Mutational analysis of a minibinder against a glycoside hydrolase family 5 domain

The binder covered a surface formed by a short helix, the loops around it and an exposed β-strand edge, with a second helix at the margin. This surface belongs to a glycoside hydrolase family 5 domain-containing protein from an uncultured Victivallis species, and the sequence used may represent a single domain.

Target sequence: MIESNESDRPQSFRYLSPLRMDNIIYKVHMYMPVSYTHQRHQGGDAIIAYPGMIEGEQWDKAKIRETLQPVRDFQLRHNAKIYVGEFSAIIWAPGAEKYLADCIDLFEEYGWDWTYHAFREWDGWSLEHEGEGPGKIRKSGDNPRKRLLLEAFRKNRK

Starting sequence of the 87-residue minibinder: DLDDYVFVVDVGYEEEDGLISILLRLSFSLTKPLSAEATAPPGQTVEVSEDNDDNVIEVRFTFDASDEDAYADPDNRPEFTLELTPQ

Predicted starting complex, target first:
Amino acid sequence: MIESNESDRPQSFRYLSPLRMDNIIYKVHMYMPVSYTHQRHQGGDAIIAYPGMIEGEQWDKAKIRETLQPVRDFQLRHNAKIYVGEFSAIIWAPGAEKYLADCIDLFEEYGWDWTYHAFREWDGWSLEHEGEGPGKIRKSGDNPRKRLLLEAFRKNRK
Amino acid sequence: DLDDYVFVVDVGYEEEDGLISILLRLSFSLTKPLSAEATAPPGQTVEVSEDNDDNVIEVRFTFDASDEDAYADPDNRPEFTLELTPQ
């Protein structure tokens, strides 16, 4: 069963023709693979690392690029404005910093605007928290994910 | 005039009972409502709804999953028509 109608998943762009208007922004969310980015959020014991084999496939930057390709193809074919409205990995996902870095590298390469998810939702996505799992979340003033995002913000300050 | 609106489009996907549906949610920046009307080409259905309270127009177009290759091909994809009218 496909779960998320909240999912502005990149794959949905395969079937999309643009609306014929100039004032349109197309939103995409990047959480693939969901089993990695949402691990142990709603239960379960799996610890899934990135990069690595996830759901029978190797996940690394090349796989993220492949996953985003339908959106990139849409952007290039139609000169569309793309906005990454959400992307994240839960704070206890091993390799979350690398996952986020690889995503940001690609968003910047493609010229997409993006917003990290998030400050307003829950501590399990927070740049000001870290932890080993549900119920083991603590405040963190300095962590690799926060450093990554701050560096990305500095590069975009033109 | 539609030039005063800014639209953000969310794109969803569903597959059920041999049909593929693409869901578009158009959020617009003005509180002035829009009405929407859509027309589907043969072999496709399109449904449109308006949520005036949230400034949202939802469009759902649906095609037979056996036609997936045609709909994945931007050169040959059958397209619906959408007309938006400020109220």

All structures and effects described here are model predictions, untested by experiment. In the starting complex, the binder's first strand paired with target N23, I25 and K27, while its second strand, its helix and the following loop lay against target R14 to R20. Each candidate was made from, and compared with, the best design so far, termed the baseline.

1. V6H altered the binder's N-terminal loop, where valine only grazed target N23 and I25. Predicted affinity fell, and the mutation was discarded. Histidine kept just the faint contact with N23, and binder L24, E68 and A72 lost packing against target L16 and Y15. The polar ring may have shifted the binder's seating, although its own contacts explained little.

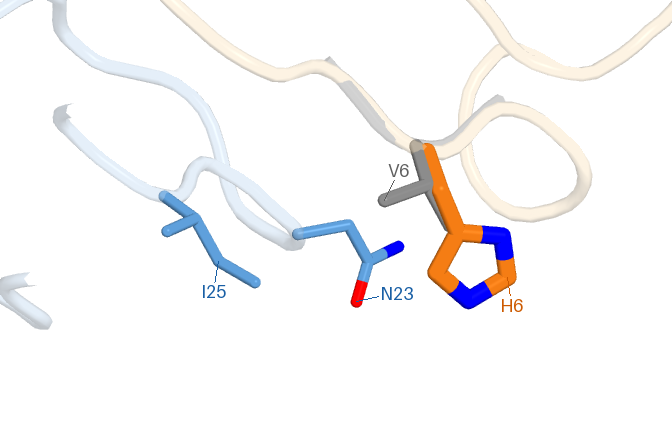
V6H beside target N23 and I25, with the old side chain in gray, the new one in orange and target residues in blue. These views use one predicted model apiece and draw its polar contacts as dashes; only those that persist from model to model count as bonds in the text.

2. L2M/E14I combined a loop position that brushed target M21 and N23 with a first-strand position lacking persistent contact. The pair was predicted to be neutral and was not retained. M2 still brushed N23 and I14 made no lasting contact, suggesting that both lay at the periphery.

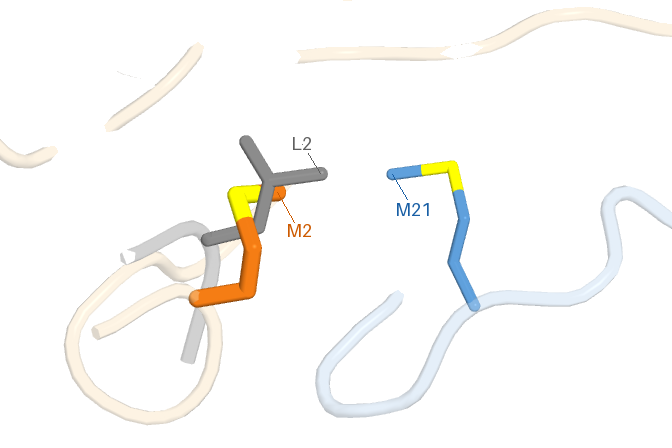
L2M near target M21.

3. V8L/V9F enlarged two residues of the first strand. V8 had rested against target K27, while V9 formed backbone hydrogen bonds with target I25 and K27 and touched Y26. The candidate underperformed severely in silico and was dropped. No reliable binding arrangement emerged. Extra bulk plausibly kept the paired backbones apart, but the two mutations could not be judged separately.

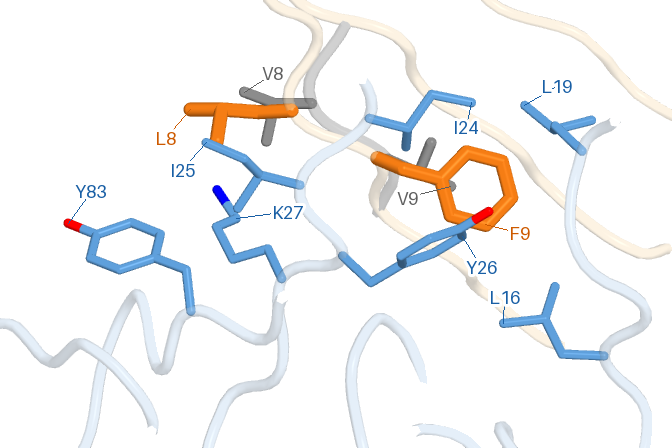
V8L/V9F amid target residues including I24, I25, Y26 and K27.

4. D54R/E83T removed two acidic side chains, in a loop and the sixth strand, neither regularly in touch with the target. This candidate was expected to be a weaker binder, so the baseline stood. The new residues also stayed clear, while binder L24 lost target L16 and binder E68 lost target Y15. The contacts did not reveal how these distant changes acted.

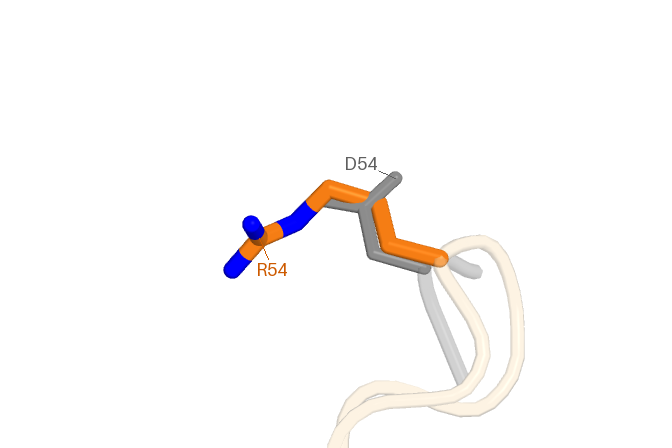
D54R, with no target residue close enough to be drawn.

5. Y13H replaced a first-strand tyrosine that leaned on target Y15. Predicted affinity rose, and the candidate became the baseline. Histidine kept Y15, added packing with target Q11 and S12, and hydrogen-bonded to S12 through both side chain and backbone. Binder I20 also reached Y15, while binder A72 and R77 withdrew from it. The smaller, polar ring probably fitted closer to the start of the target helix.

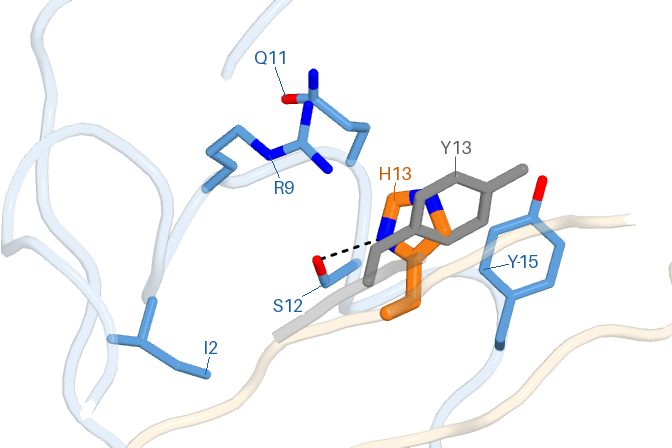
Y13H with target residues including Q11, S12 and Y15.

6. I20L/F63L changed two residues facing target Y15: I20 in the second strand sat against it, and F63 in the fifth made glancing contact. The pair was predicted to diminish binding sharply and was rejected. L20 still met Y15 but L63 did not, and the salt bridge to target R14 passed from binder E68 to D69. Poorer enclosure of the tyrosine was a possible cause, though neither mutation was isolated.

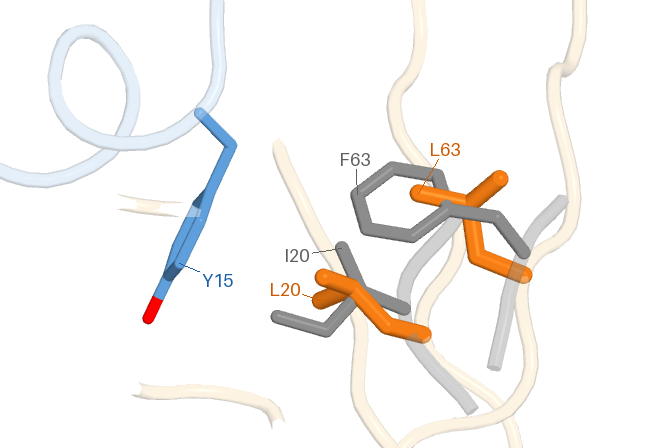
I20L/F63L around target Y15.

7. D3Q removed a charge from the N-terminal loop, at a residue whose backbone hydrogen-bonded to target N23. Predicted affinity held steady, leaving the baseline in place. Glutamine made the same bond, consistent with an interaction that depended little on the side chain.

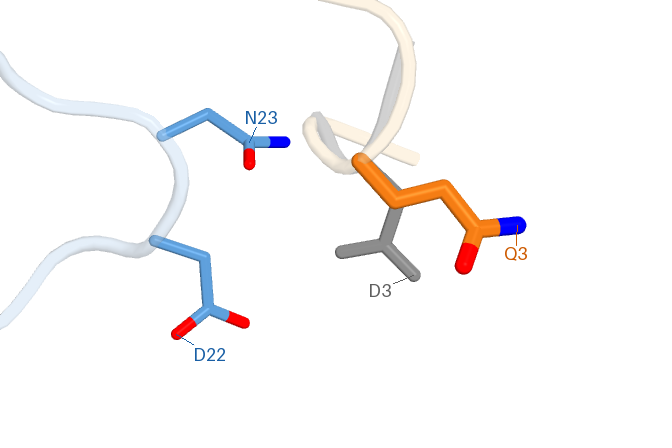
D3Q beside target D22 and N23.

8. I22Y/Y71A enlarged a second-strand residue lying against target Y15 and shortened a helix residue that only skimmed it. The candidate performed on a par with the baseline in silico and was set aside. Y22 contacted target S12, Y15 and L16 and hydrogen-bonded to their backbones, while A71 settled against Y15. However, binder H13 lost its backbone bond to S12 and its contact with Y15, and binder E68 lost its salt bridge. Gains and losses may have cancelled.

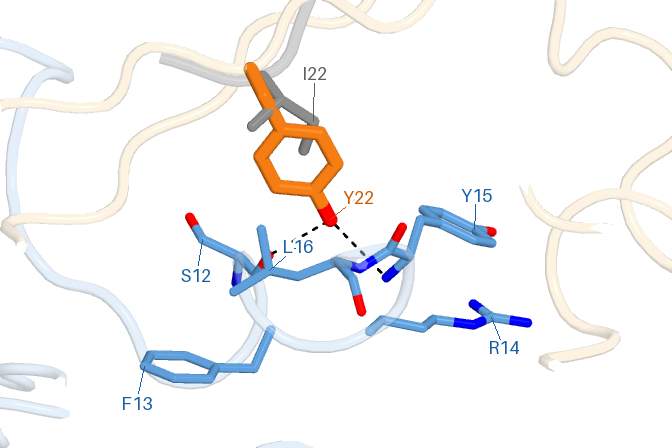
I22Y with the target segment from S12 to L16.

9. L26W placed a large aromatic ring in the second strand, where leucine had met target L19. The mutation was predicted to be deleterious and was not kept. Tryptophan reached both L19 and target I24, but binder V9 and D10 lost packing with target Y26 and D8, and a backbone bond to target N23 moved from binder D3 to L2. The ring probably displaced the neighboring first strand.

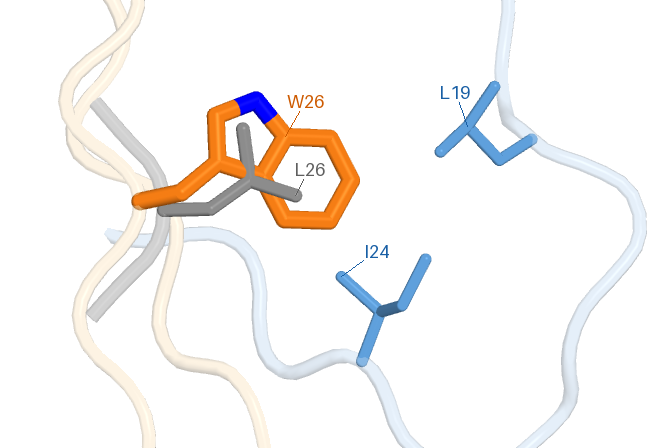
L26W against target L19 and I24.

10. F63W/Y71M changed residues in the fifth strand and the helix, each in only marginal contact with target Y15. The candidate outperformed the baseline in silico and replaced it. Both W63 and M71 now pressed against Y15, and binder F80 gained target L19, although the salt bridge from binder E68 to target R14 was lost. A broad indole and a flexible methionine plausibly enclosed the tyrosine better, but their separate contributions were unresolved.

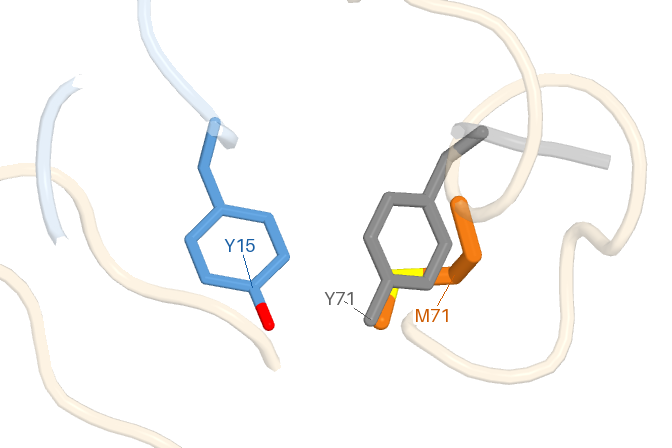
Y71M next to target Y15.

11. V8A/L82F trimmed the first-strand valine resting on target K27 and enlarged a sixth-strand leucine that just reached target M21. A weaker binder was expected, and neither mutation was adopted. A8 still touched K27, and F82 covered target L19 and M21, so lost contacts did not account for the result. Alanine's lower strand propensity or crowding by phenylalanine could have been responsible.

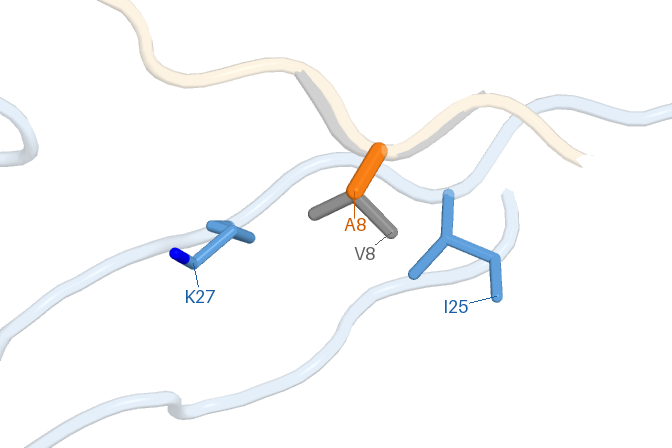
V8A beside target I25 and K27.

12. V8I/S29N lengthened the same valine over target K27 and changed a loop serine with no regular partner. Predicted affinity was essentially unchanged, as was the baseline. I8 preserved the K27 contact and N29 remained unengaged. Like valine, isoleucine is β-branched and suits a strand, which may explain its tolerance.

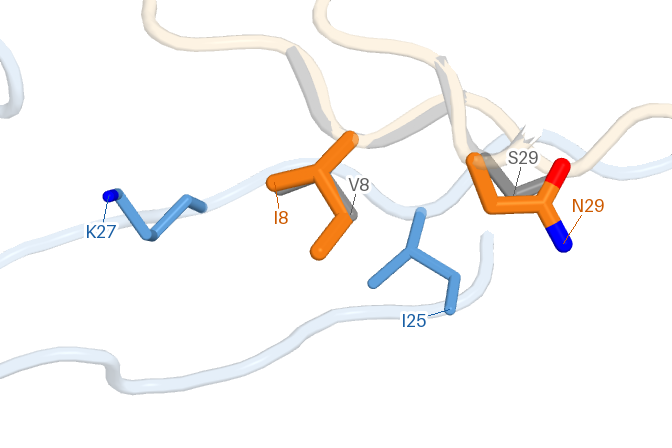
V8I/S29N with target I25 and K27.

13. H13Y/P74E restored tyrosine where histidine had engaged target Q11, S12 and Y15, and replaced a loop proline nestled against target R77. Predicted affinity fell steeply, and the pair was discarded. Y13 touched S12 and Y15 but made no hydrogen bonds to them. E74 formed a salt bridge with target R77 and a hydrogen bond with target H78, yet binder P78, E79 and F80 lost interactions with target S17, R20 and L19, respectively. The reversion probably contributed, given candidate 5, and the loop may also have been disturbed.

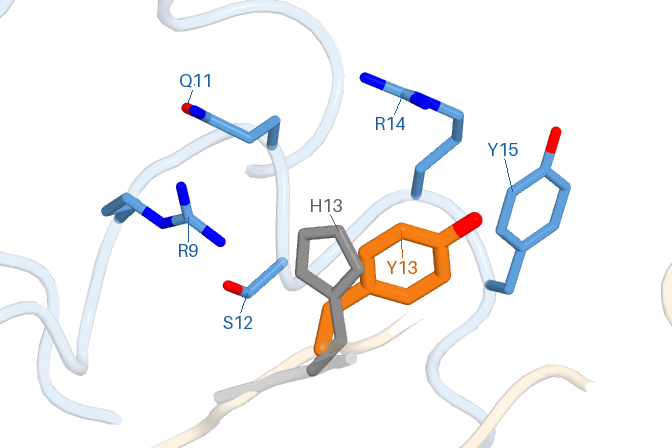
H13Y with target residues including Q11, S12 and Y15.

14. V11K introduced a charge into the first strand, where valine lay among target S12, F13 and L16 and its backbone bonded to target D8. The mutation was predicted to be strongly deleterious and was rejected. The complex could no longer be modelled with confidence. A long, charged lysine was probably incompatible with this compact, largely nonpolar pocket.

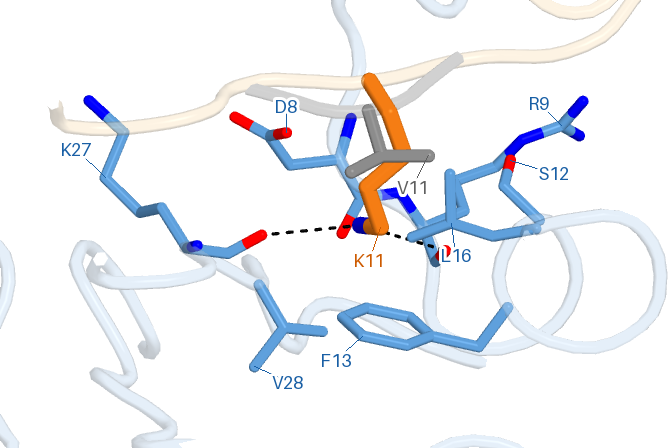
V11K among target residues including D8, S12, F13 and L16.

15. P74D changed only the loop proline adjoining target R77. The candidate was expected to be a much weaker binder, and proline was retained. D74 formed a salt bridge with target R77 and a hydrogen bond with target H78, and binder D73 also bridged to that arginine. As with P74E, however, binder P78 and F80 released target S17 and L19; binder H13 also lost its backbone bond to target S12. Both acids may have drawn the loop away from its other partners, or lacked the rigidity that proline supplied.

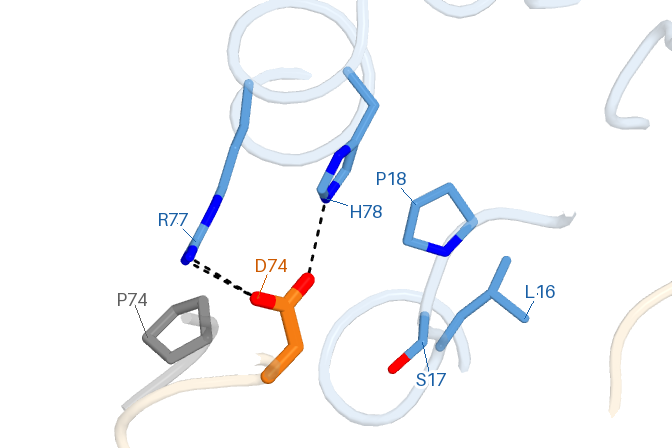
P74D with target residues including S17, R77 and H78.

16. D53A/N55R altered a loop residue and a fifth-strand residue, neither of which had sustained contact with the target. The pair was predicted to boost binding and entered the baseline. A53 and R55 likewise stayed off the target, so the contacts offered no explanation. Reducing the binder's negative charge might have helped, but D54R/E83T had also done so and underperformed in silico.

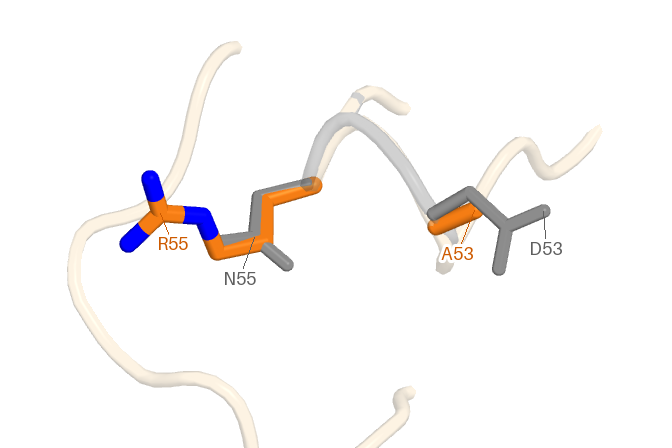
D53A/N55R, with no target residue near enough to be drawn.

17. F7L/V8A reduced two first-strand side chains. F7 had covered target M21 and I24 while pairing with the backbone of target N23 and I25, and V8 had touched target K27. Predicted affinity declined, and the baseline was kept. L7 preserved the pairing and the I24 contact but lost M21, which binder L82 now touched; A8 still met K27. Reduced hydrophobic coverage was a plausible cause, although V8A, shared with candidate 11, could also have been responsible.

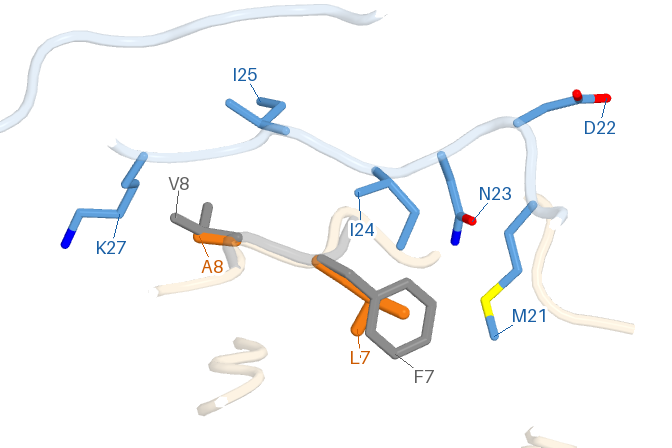
F7L/V8A along target M21 to I25 and K27.

The best design was candidate 16, which carried Y13H/D53A/N55R/F63W/Y71M. Its interface was modelled with confidence, and it was expected to be a far stronger binder than the starting design.

Final sequence: DLDDYVFVVDVGHEEEDGLISILLRLSFSLTKPLSAEATAPPGQTVEVSEDNADRVIEVRFTWDASDEDAMADPDNRPEFTLELTPQ

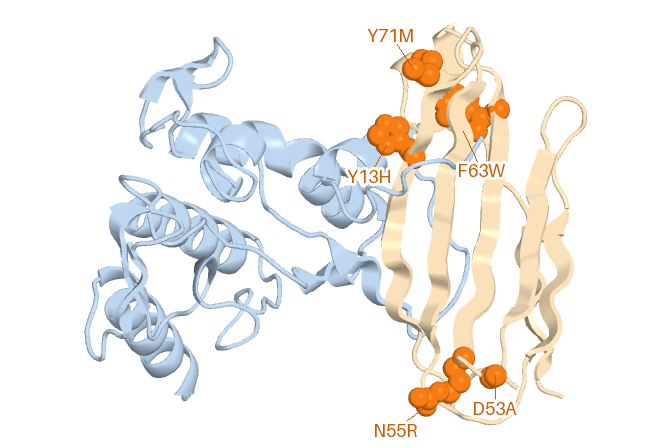
The final complex, with the target in pale blue, the binder in pale orange and side chains that differ from the start as orange spheres.

Overall, the predictions favored a binder whose first strand paired closely with the target's strand edge and the adjoining N23. The preferred pattern was an aromatic residue at binder position 7 over target M21 and I24, a β-branched residue at 8, and compact valines at 9 and 11, although positions 7 to 9 were only varied in pairs. Histidine suited position 13, where it could hydrogen-bond to target S12. Target Y15 was best surrounded by nonpolar side chains from binder I20, I22, W63 and M71. Leucine at 26 served target L19 and M21, and proline at 74 appeared to hold the following loop against target S17, L19 and R20.

The predictions disfavored lysine at binder position 11, histidine at 6, tryptophan at 26, acids at 74, combined enlargement at 8 and 9, and paired leucines at 20 and 63. Added contacts, even salt bridges, brought no predicted gain when existing ones were displaced, and mutations away from the interface could not be assumed neutral.